# Designing a nanobody against a PilZ domain-containing protein

The target is a PilZ domain-containing protein from Ignatzschineria, possibly a single domain of it.

Target sequence: MSNPKKIEAKFANASQVPQYYLPFLKNGGFFFNTDFPFQLNDLIILEITLPDGDPTPIKTEGRVALITAKTAETIHHITDHQGIGVAIEKEHHLLQTRINALLRMHEATTRS

Starting nanobody, numbered sequentially along the chain: QVQLQESGGGLVQAGGSLRLSCAASGSSVSDYYVTWYRQAPGKQREWVATMYPDGRPIYASSVEGRFTLSRDNAKNTVYLQMNSLKPEDTAVYYCNLNRDGEHYWGQGTQVTVSS

All structures and outcomes here are computed predictions, not measurements, and real binding may differ.

## The CDR residues around the target's Phe24

Weaker or stronger: the binder with Thr35Trp, in CDR1?

Result: Much weaker, by prediction, than the starting design, which is our baseline. The binder's Thr35 only grazes the target's Phe24, and with tryptophan there the nanobody has no reliable placement on the target. A light contact need not mean spare room, and the large indole probably does not fit.

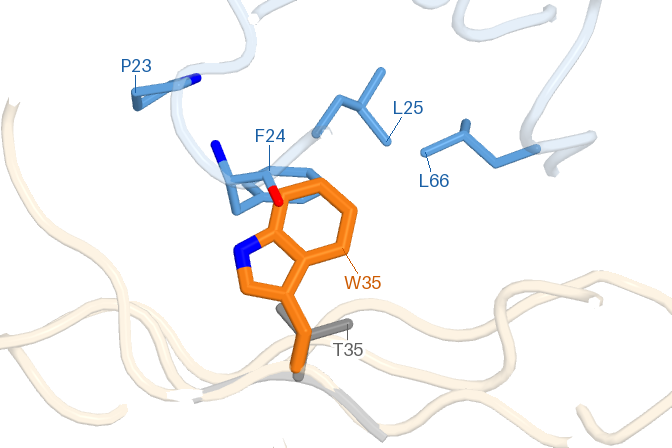
Thr35Trp laid onto the baseline pose, with the old side chain gray, the new one orange, and target residues Pro23, Phe24, Leu25 and Leu66 blue. Dashes in these pictures mark polar contacts in a single prediction; only those that persist from model to model count as bonds in the text.

True or false: relative to the baseline, Tyr52Asn in CDR2 would favor binding?

Result: False; it is expected to disfavor binding greatly. The binder's Tyr52 brushes the target's Leu22, Phe24 and Thr79, and with asparagine the pose becomes uncertain. A short polar amide may be unable to cover the surface that a broad ring does.

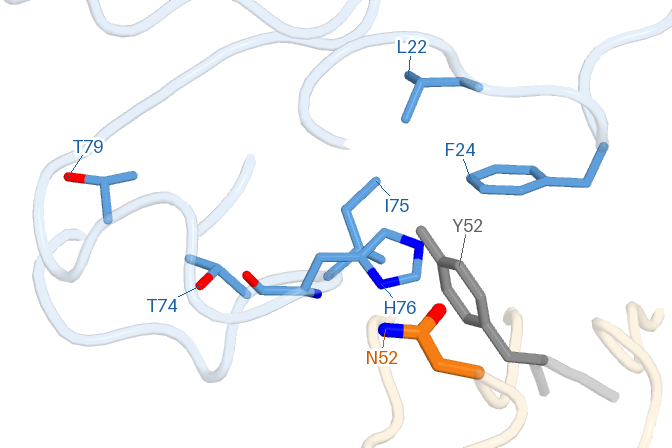
Tyr52Asn beside target residues including Leu22, Phe24 and Thr79.

If Tyr33Glu were adopted in CDR1, would it be worth keeping?

Result: No, predicted binding declines sharply. The binder's Tyr33 rests against the target's Pro23 and Phe24, both good partners for an aromatic ring. Glutamate puts a charge by that nonpolar patch and removes the ring, which may be why no clear binding mode emerges.

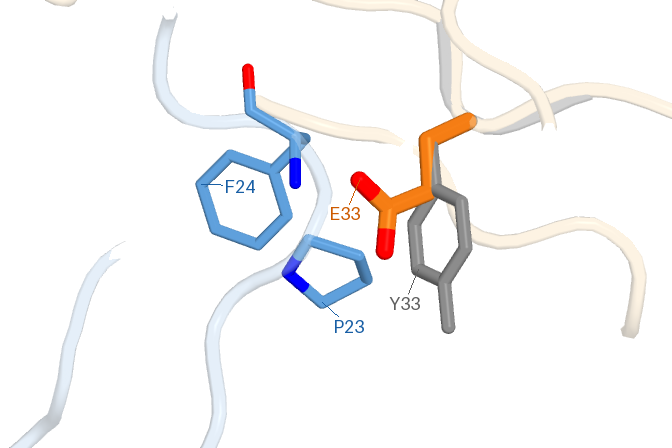
Tyr33Glu laid onto the baseline pose, with the target's Pro23 and Phe24.

Can you tell whether Thr35Met affects how the binder binds?

Result: It seems to: modelled binding weakens. Threonine's light touch on the target's Phe24 gives way to an uncertain pose. The loss is smaller than with tryptophan, perhaps because a flexible chain is easier to accommodate than a rigid ring.

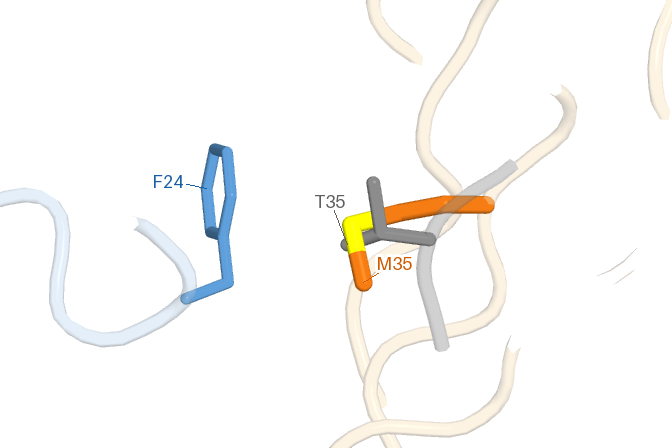
Thr35Met next to the target's Phe24.

Would the Asn98Asp variant, altered in CDR3, be a stronger or a weaker candidate?

Result: Weaker, the prediction suggests. The binder's Asn98 lies against the target's Phe24, while the aspartate design cannot be placed with confidence. The two side chains are nearly the same shape, so the likely cost is burying a negative charge beside a hydrophobic ring.

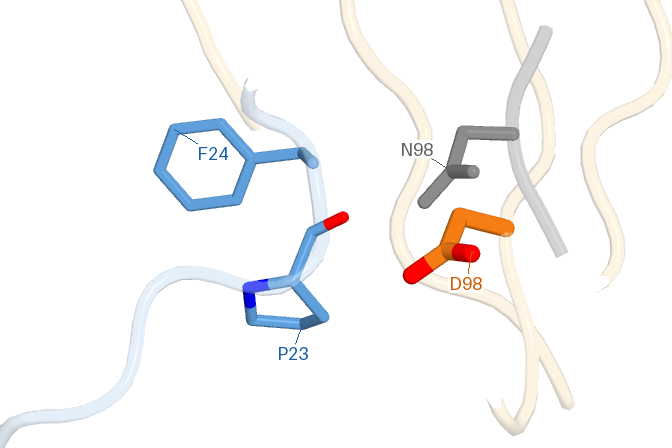
Asn98Asp with the target's Pro23 and Phe24.

Weaker or stronger: the binder with both Tyr33Leu in CDR1 and His103Gln in CDR3?

Result: Far weaker, as computed. In the baseline, the binder's Tyr33 meets the target's Pro23 and Phe24, and its His103 also leans on Phe24. With both binder rings gone there is no dependable pose, though this design cannot divide the blame between the substitutions.

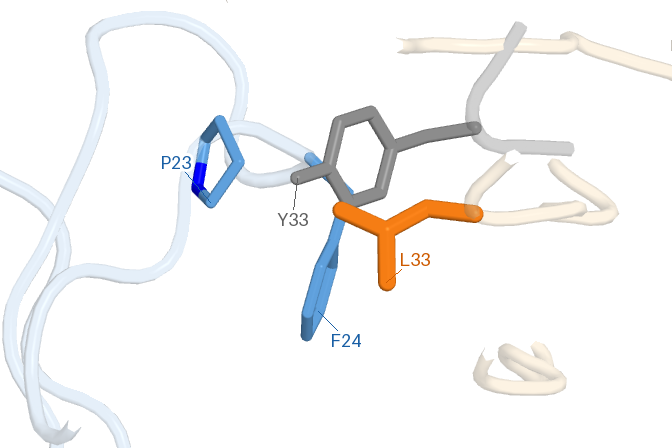
Tyr33Leu with the target's Pro23 and Phe24.

True or false: Thr35Ser together with Tyr52Leu would favor binding?

Result: False; the pair is predicted to disfavor it. Both original residues lightly touch the target's Phe24, and the tyrosine also reaches its Leu22 and Thr79. The new design has no settled pose. Each substitution trims a side chain, and either might leave a gap.

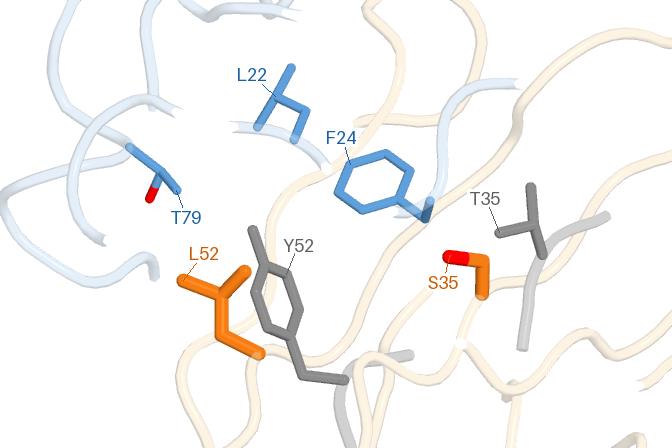
Tyr52Leu and Thr35Ser near the target's Leu22, Phe24 and Thr79.

## The end of CDR2

If Tyr59Glu were adopted, would it be worth keeping for binding purposes?

Result: Not especially; predicted binding barely changes, and the baseline stays. The binder's Tyr59 skims the target's Ile67 and Thr68. Glutamate instead forms a salt bridge with the target's Lys70, and the binder's Ser61 gains a hydrogen bond to the Ile67 backbone. Such polar contacts may only just repay the cost of displacing water.

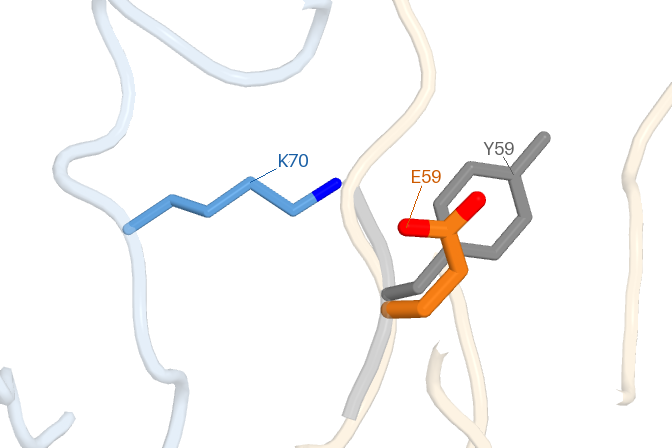
Tyr59Glu and the target's Lys70.

## The three CDRs and the target's loops

Does His103Leu affect how the binder binds the target?

Result: It seems to: computed binding weakens. The binder's His103 sits against the target's Phe24, and the leucine design has no well-defined pose. Hydrophobicity alone appears insufficient here; histidine's flat shape or its polar nitrogens may matter.

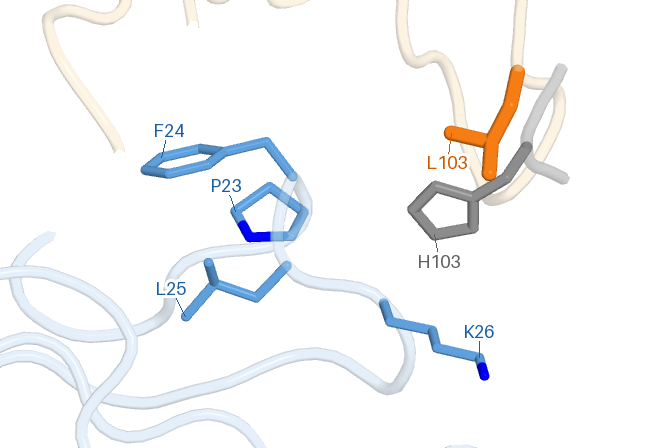
His103Leu with the target's Pro23, Phe24, Leu25 and Lys26.

Would the Tyr33Val variant be a stronger or a weaker candidate?

Result: Much weaker, according to the prediction. Tyrosine covers the target's Pro23 and Phe24, whereas valine leaves the placement in doubt. Since this uncharged residue also fares badly, losing tyrosine probably explains much of the glutamate outcome too.

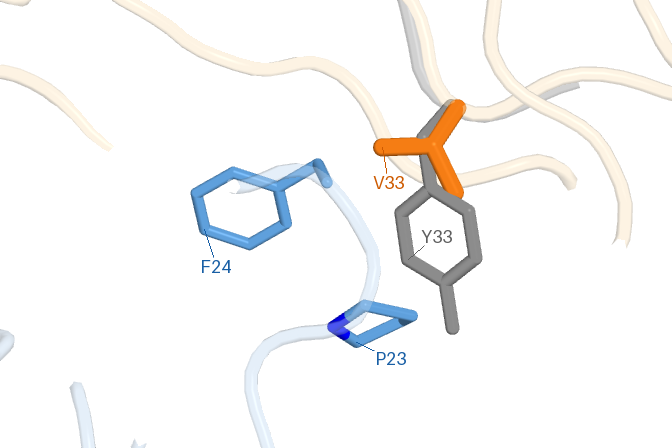
Tyr33Val laid onto the baseline pose, by the target's Pro23 and Phe24.

Weaker or stronger: the binder with Tyr52Arg?

Result: Weaker, as modelled. Tyrosine's glancing contacts with the target's Leu22, Phe24 and Thr79 give way to an unresolved pose. Arginine has ample length, but like asparagine and leucine it lacks the aromatic ring this spot seems to prefer.

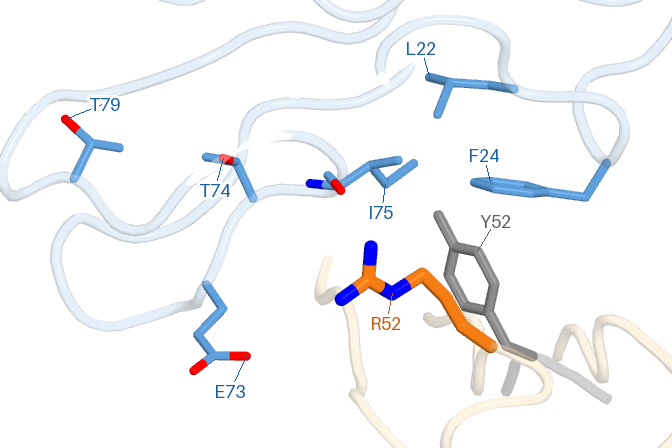
Tyr52Arg among target residues including Leu22, Phe24, Glu73 and Thr79.

True or false: Thr35Asp in CDR1 plus Arg56Ala in CDR2 would favor binding?

Result: False; a large loss is predicted, with no trustworthy pose. The binder's Arg56 lies against the target's His77, hydrogen-bonds to it, and forms a salt bridge with the target's Asp80. Alanine cannot make those bonds, while aspartate puts a charge where threonine grazes the target's Phe24. Either change could be responsible.

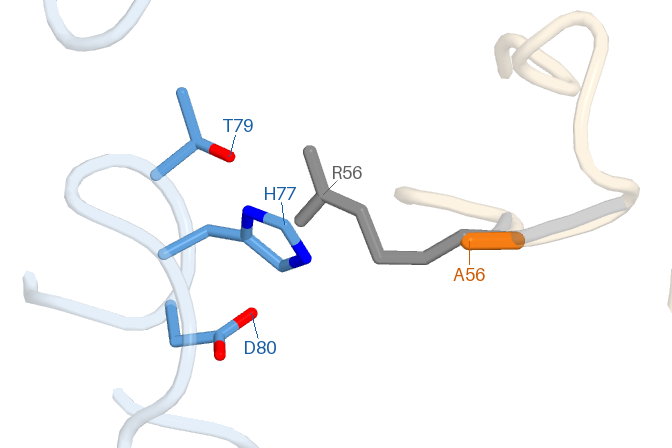
Arg56Ala laid onto the baseline pose, with the target's His77, Thr79 and Asp80.

If Thr50Tyr in CDR2 and Asn98Met in CDR3 were adopted together, would they be worth keeping?

Result: Not especially; expected binding is about the same, so neither is kept. Both old residues contact the target's Phe24. The pose now shifts, with the new tyrosine on the target's Pro23 and Phe24 and the methionine on Pro23. The binder's Trp47 picks up the target's Leu25, and its Asp54 meets and hydrogen-bonds to the target's His77. However, the binder's Tyr33 loses its packing and its Tyr37 loses a hydrogen bond to the Phe24 backbone, so gains and losses plausibly cancel.

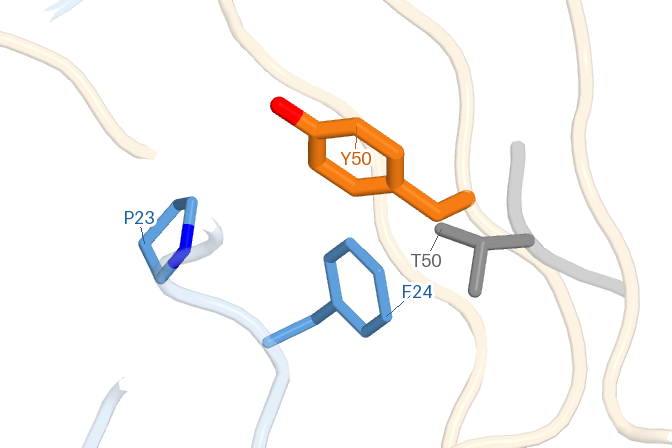
Thr50Tyr with the target's Pro23 and Phe24.

Can you tell whether Arg56Lys in CDR2, combined with Asp100Leu in CDR3, affects binding?

Result: It seems to: predicted binding improves, and this design becomes the baseline. Lysine gives up arginine's bonds to the target's His77 and Asp80 and merely brushes its His76. The binder's Asp100 has no consistent contact, but leucine lightly reaches the target's helical Asn100 and nearby Arg104. The binder's Ser61 also settles against the target's Ala69. A nonpolar side chain may suit the helix, but neither substitution is tested alone.

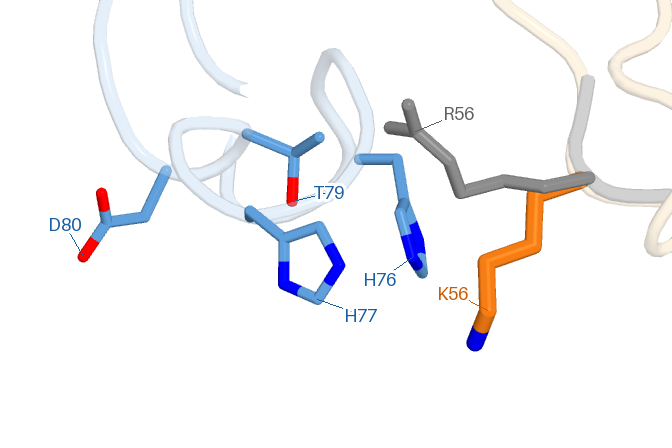
Arg56Lys with the target's His76, His77, Thr79 and Asp80.

On this new baseline, would Tyr52Arg make a stronger or a weaker candidate?

Result: Weaker again, by prediction. Here the binder's Tyr52 presses on the target's Phe24 and His76, while arginine holds no steady contact. Elsewhere, the binder's Arg99 gains a salt bridge to the target's Glu107, and its Leu100 meets the target's Leu103. These apparently cannot offset losing the ring, the hydrogen bond from binder Gln44 to target Asn41, and the contact of binder Ser61 with target Ala69.

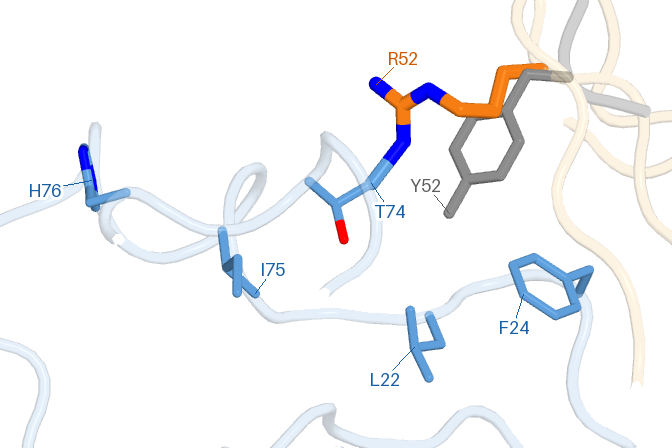
Tyr52Arg near target residues including Phe24, Ile75 and His76.

Weaker or stronger: the binder with Tyr33Phe?

Result: Far weaker in the prediction, with no convincing pose. Phenylalanine retains the ring that lies on the target's Pro23 and Phe24 and lacks only the hydroxyl. That group therefore seems important, although the contacts do not explain why.

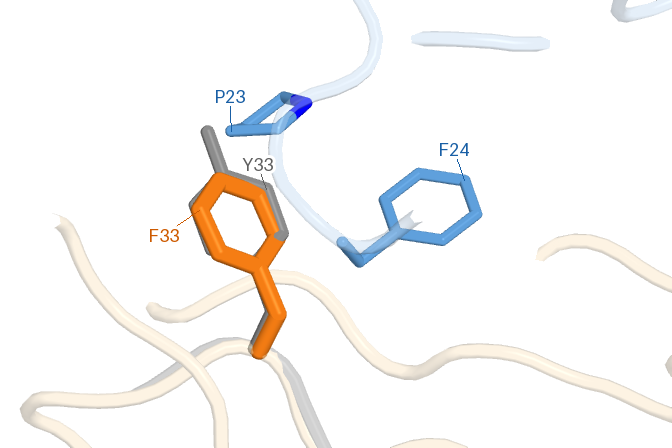
Tyr33Phe laid onto the baseline pose, beside the target's Pro23 and Phe24.

True or false: relative to the baseline, Ile58Trp in CDR2 would favor binding?

Result: False; modelled binding falls steeply. In this baseline the binder's Ile58 only just reaches the target's Phe24, and tryptophan leaves the complex poorly defined. As at binder position 35, the indole may be too bulky for the space.

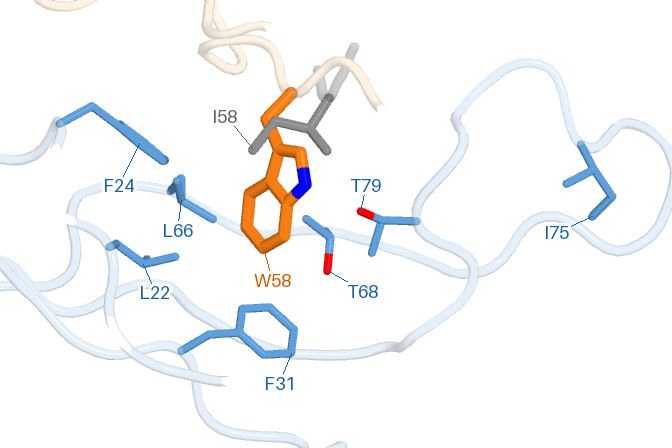
Ile58Trp among target residues including Phe24, Leu66, Thr68 and Ile75.

If Asn98Ala were adopted, would it be worth keeping?

Result: Yes, predicted binding improves, and it joins the baseline. Alanine lies against the target's Phe24 just as asparagine does, so the contacts alone do not explain the gain. Given the loss with aspartate, a reasonable inference is that a small nonpolar group is cheaper to bury here than a polar or charged one.

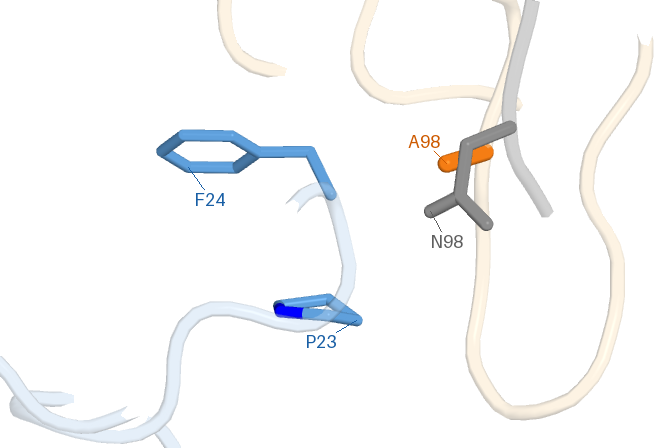
Asn98Ala with the target's Pro23 and Phe24.

Does Ile58Leu affect how the binder binds the target?

Result: It seems to: computed binding improves, and the substitution is carried forward. Isoleucine's faint contact with the target's Phe24 is replaced by leucine packing against the target's Thr68 and Thr74. Leucine is the same size but branches farther from the backbone, which probably lets it reach these threonines without tryptophan's bulk.

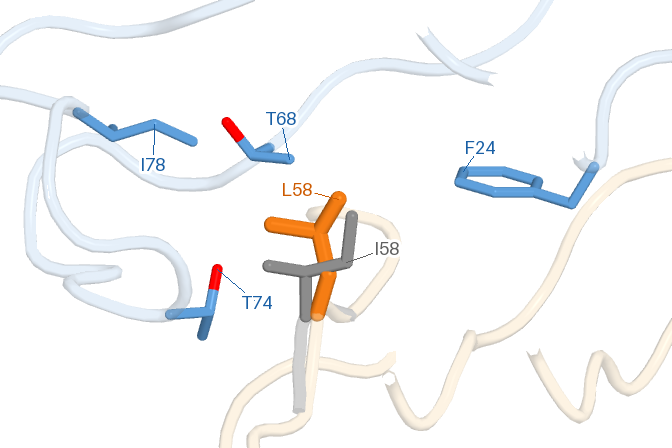
Ile58Leu with the target's Phe24, Thr68, Thr74 and Ile78.

## The whole interface

The best design carries Arg56Lys, Ile58Leu, Asn98Ala and Asp100Leu. It is predicted to bind far better than the starting nanobody, with moderate confidence in the modelled interface.

Final sequence: QVQLQESGGGLVQAGGSLRLSCAASGSSVSDYYVTWYRQAPGKQREWVATMYPDGKPLYASSVEGRFTLSRDNAKNTVYLQMNSLKPEDTAVYYCNLARLGEHYWGQGTQVTVSS

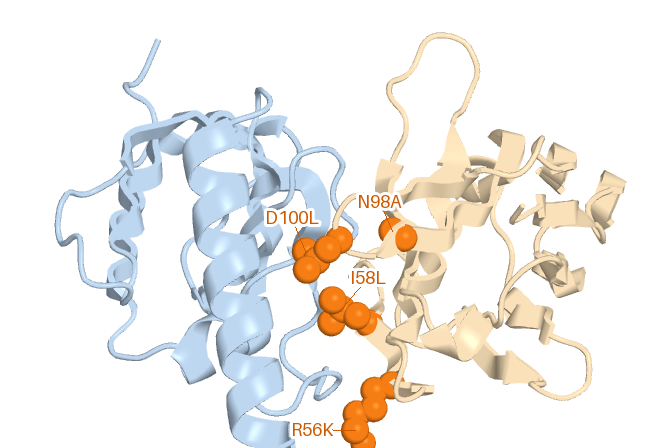
The final complex, with the target pale blue, the binder pale orange and the side chains that differ from the start as orange spheres.

What, then, does this target want? The predictions favor a binder that surrounds the target's Phe24 with Tyr33, Thr50, Tyr52, Ala98 and His103, while binder Tyr37 hydrogen-bonds to its backbone. The framework extends the interface: its Trp47, Ser61, Glu64 and Gln44 meet the target's Leu66, Ile67, Ala69 and Asn41, respectively.

On the binder, the predictions favor tyrosine specifically at 33, the existing rings at 52 and 103, compact threonine at 35, small nonpolar alanine at 98 and leucine at 58. Lys56 and Leu100 are supported only as a pair, with the leucine finally resting on the target's helical Leu103. The predictions argue against added bulk at 35, tryptophan at 58, and charged replacements at 33, 52 or 98, next to the target's Phe24.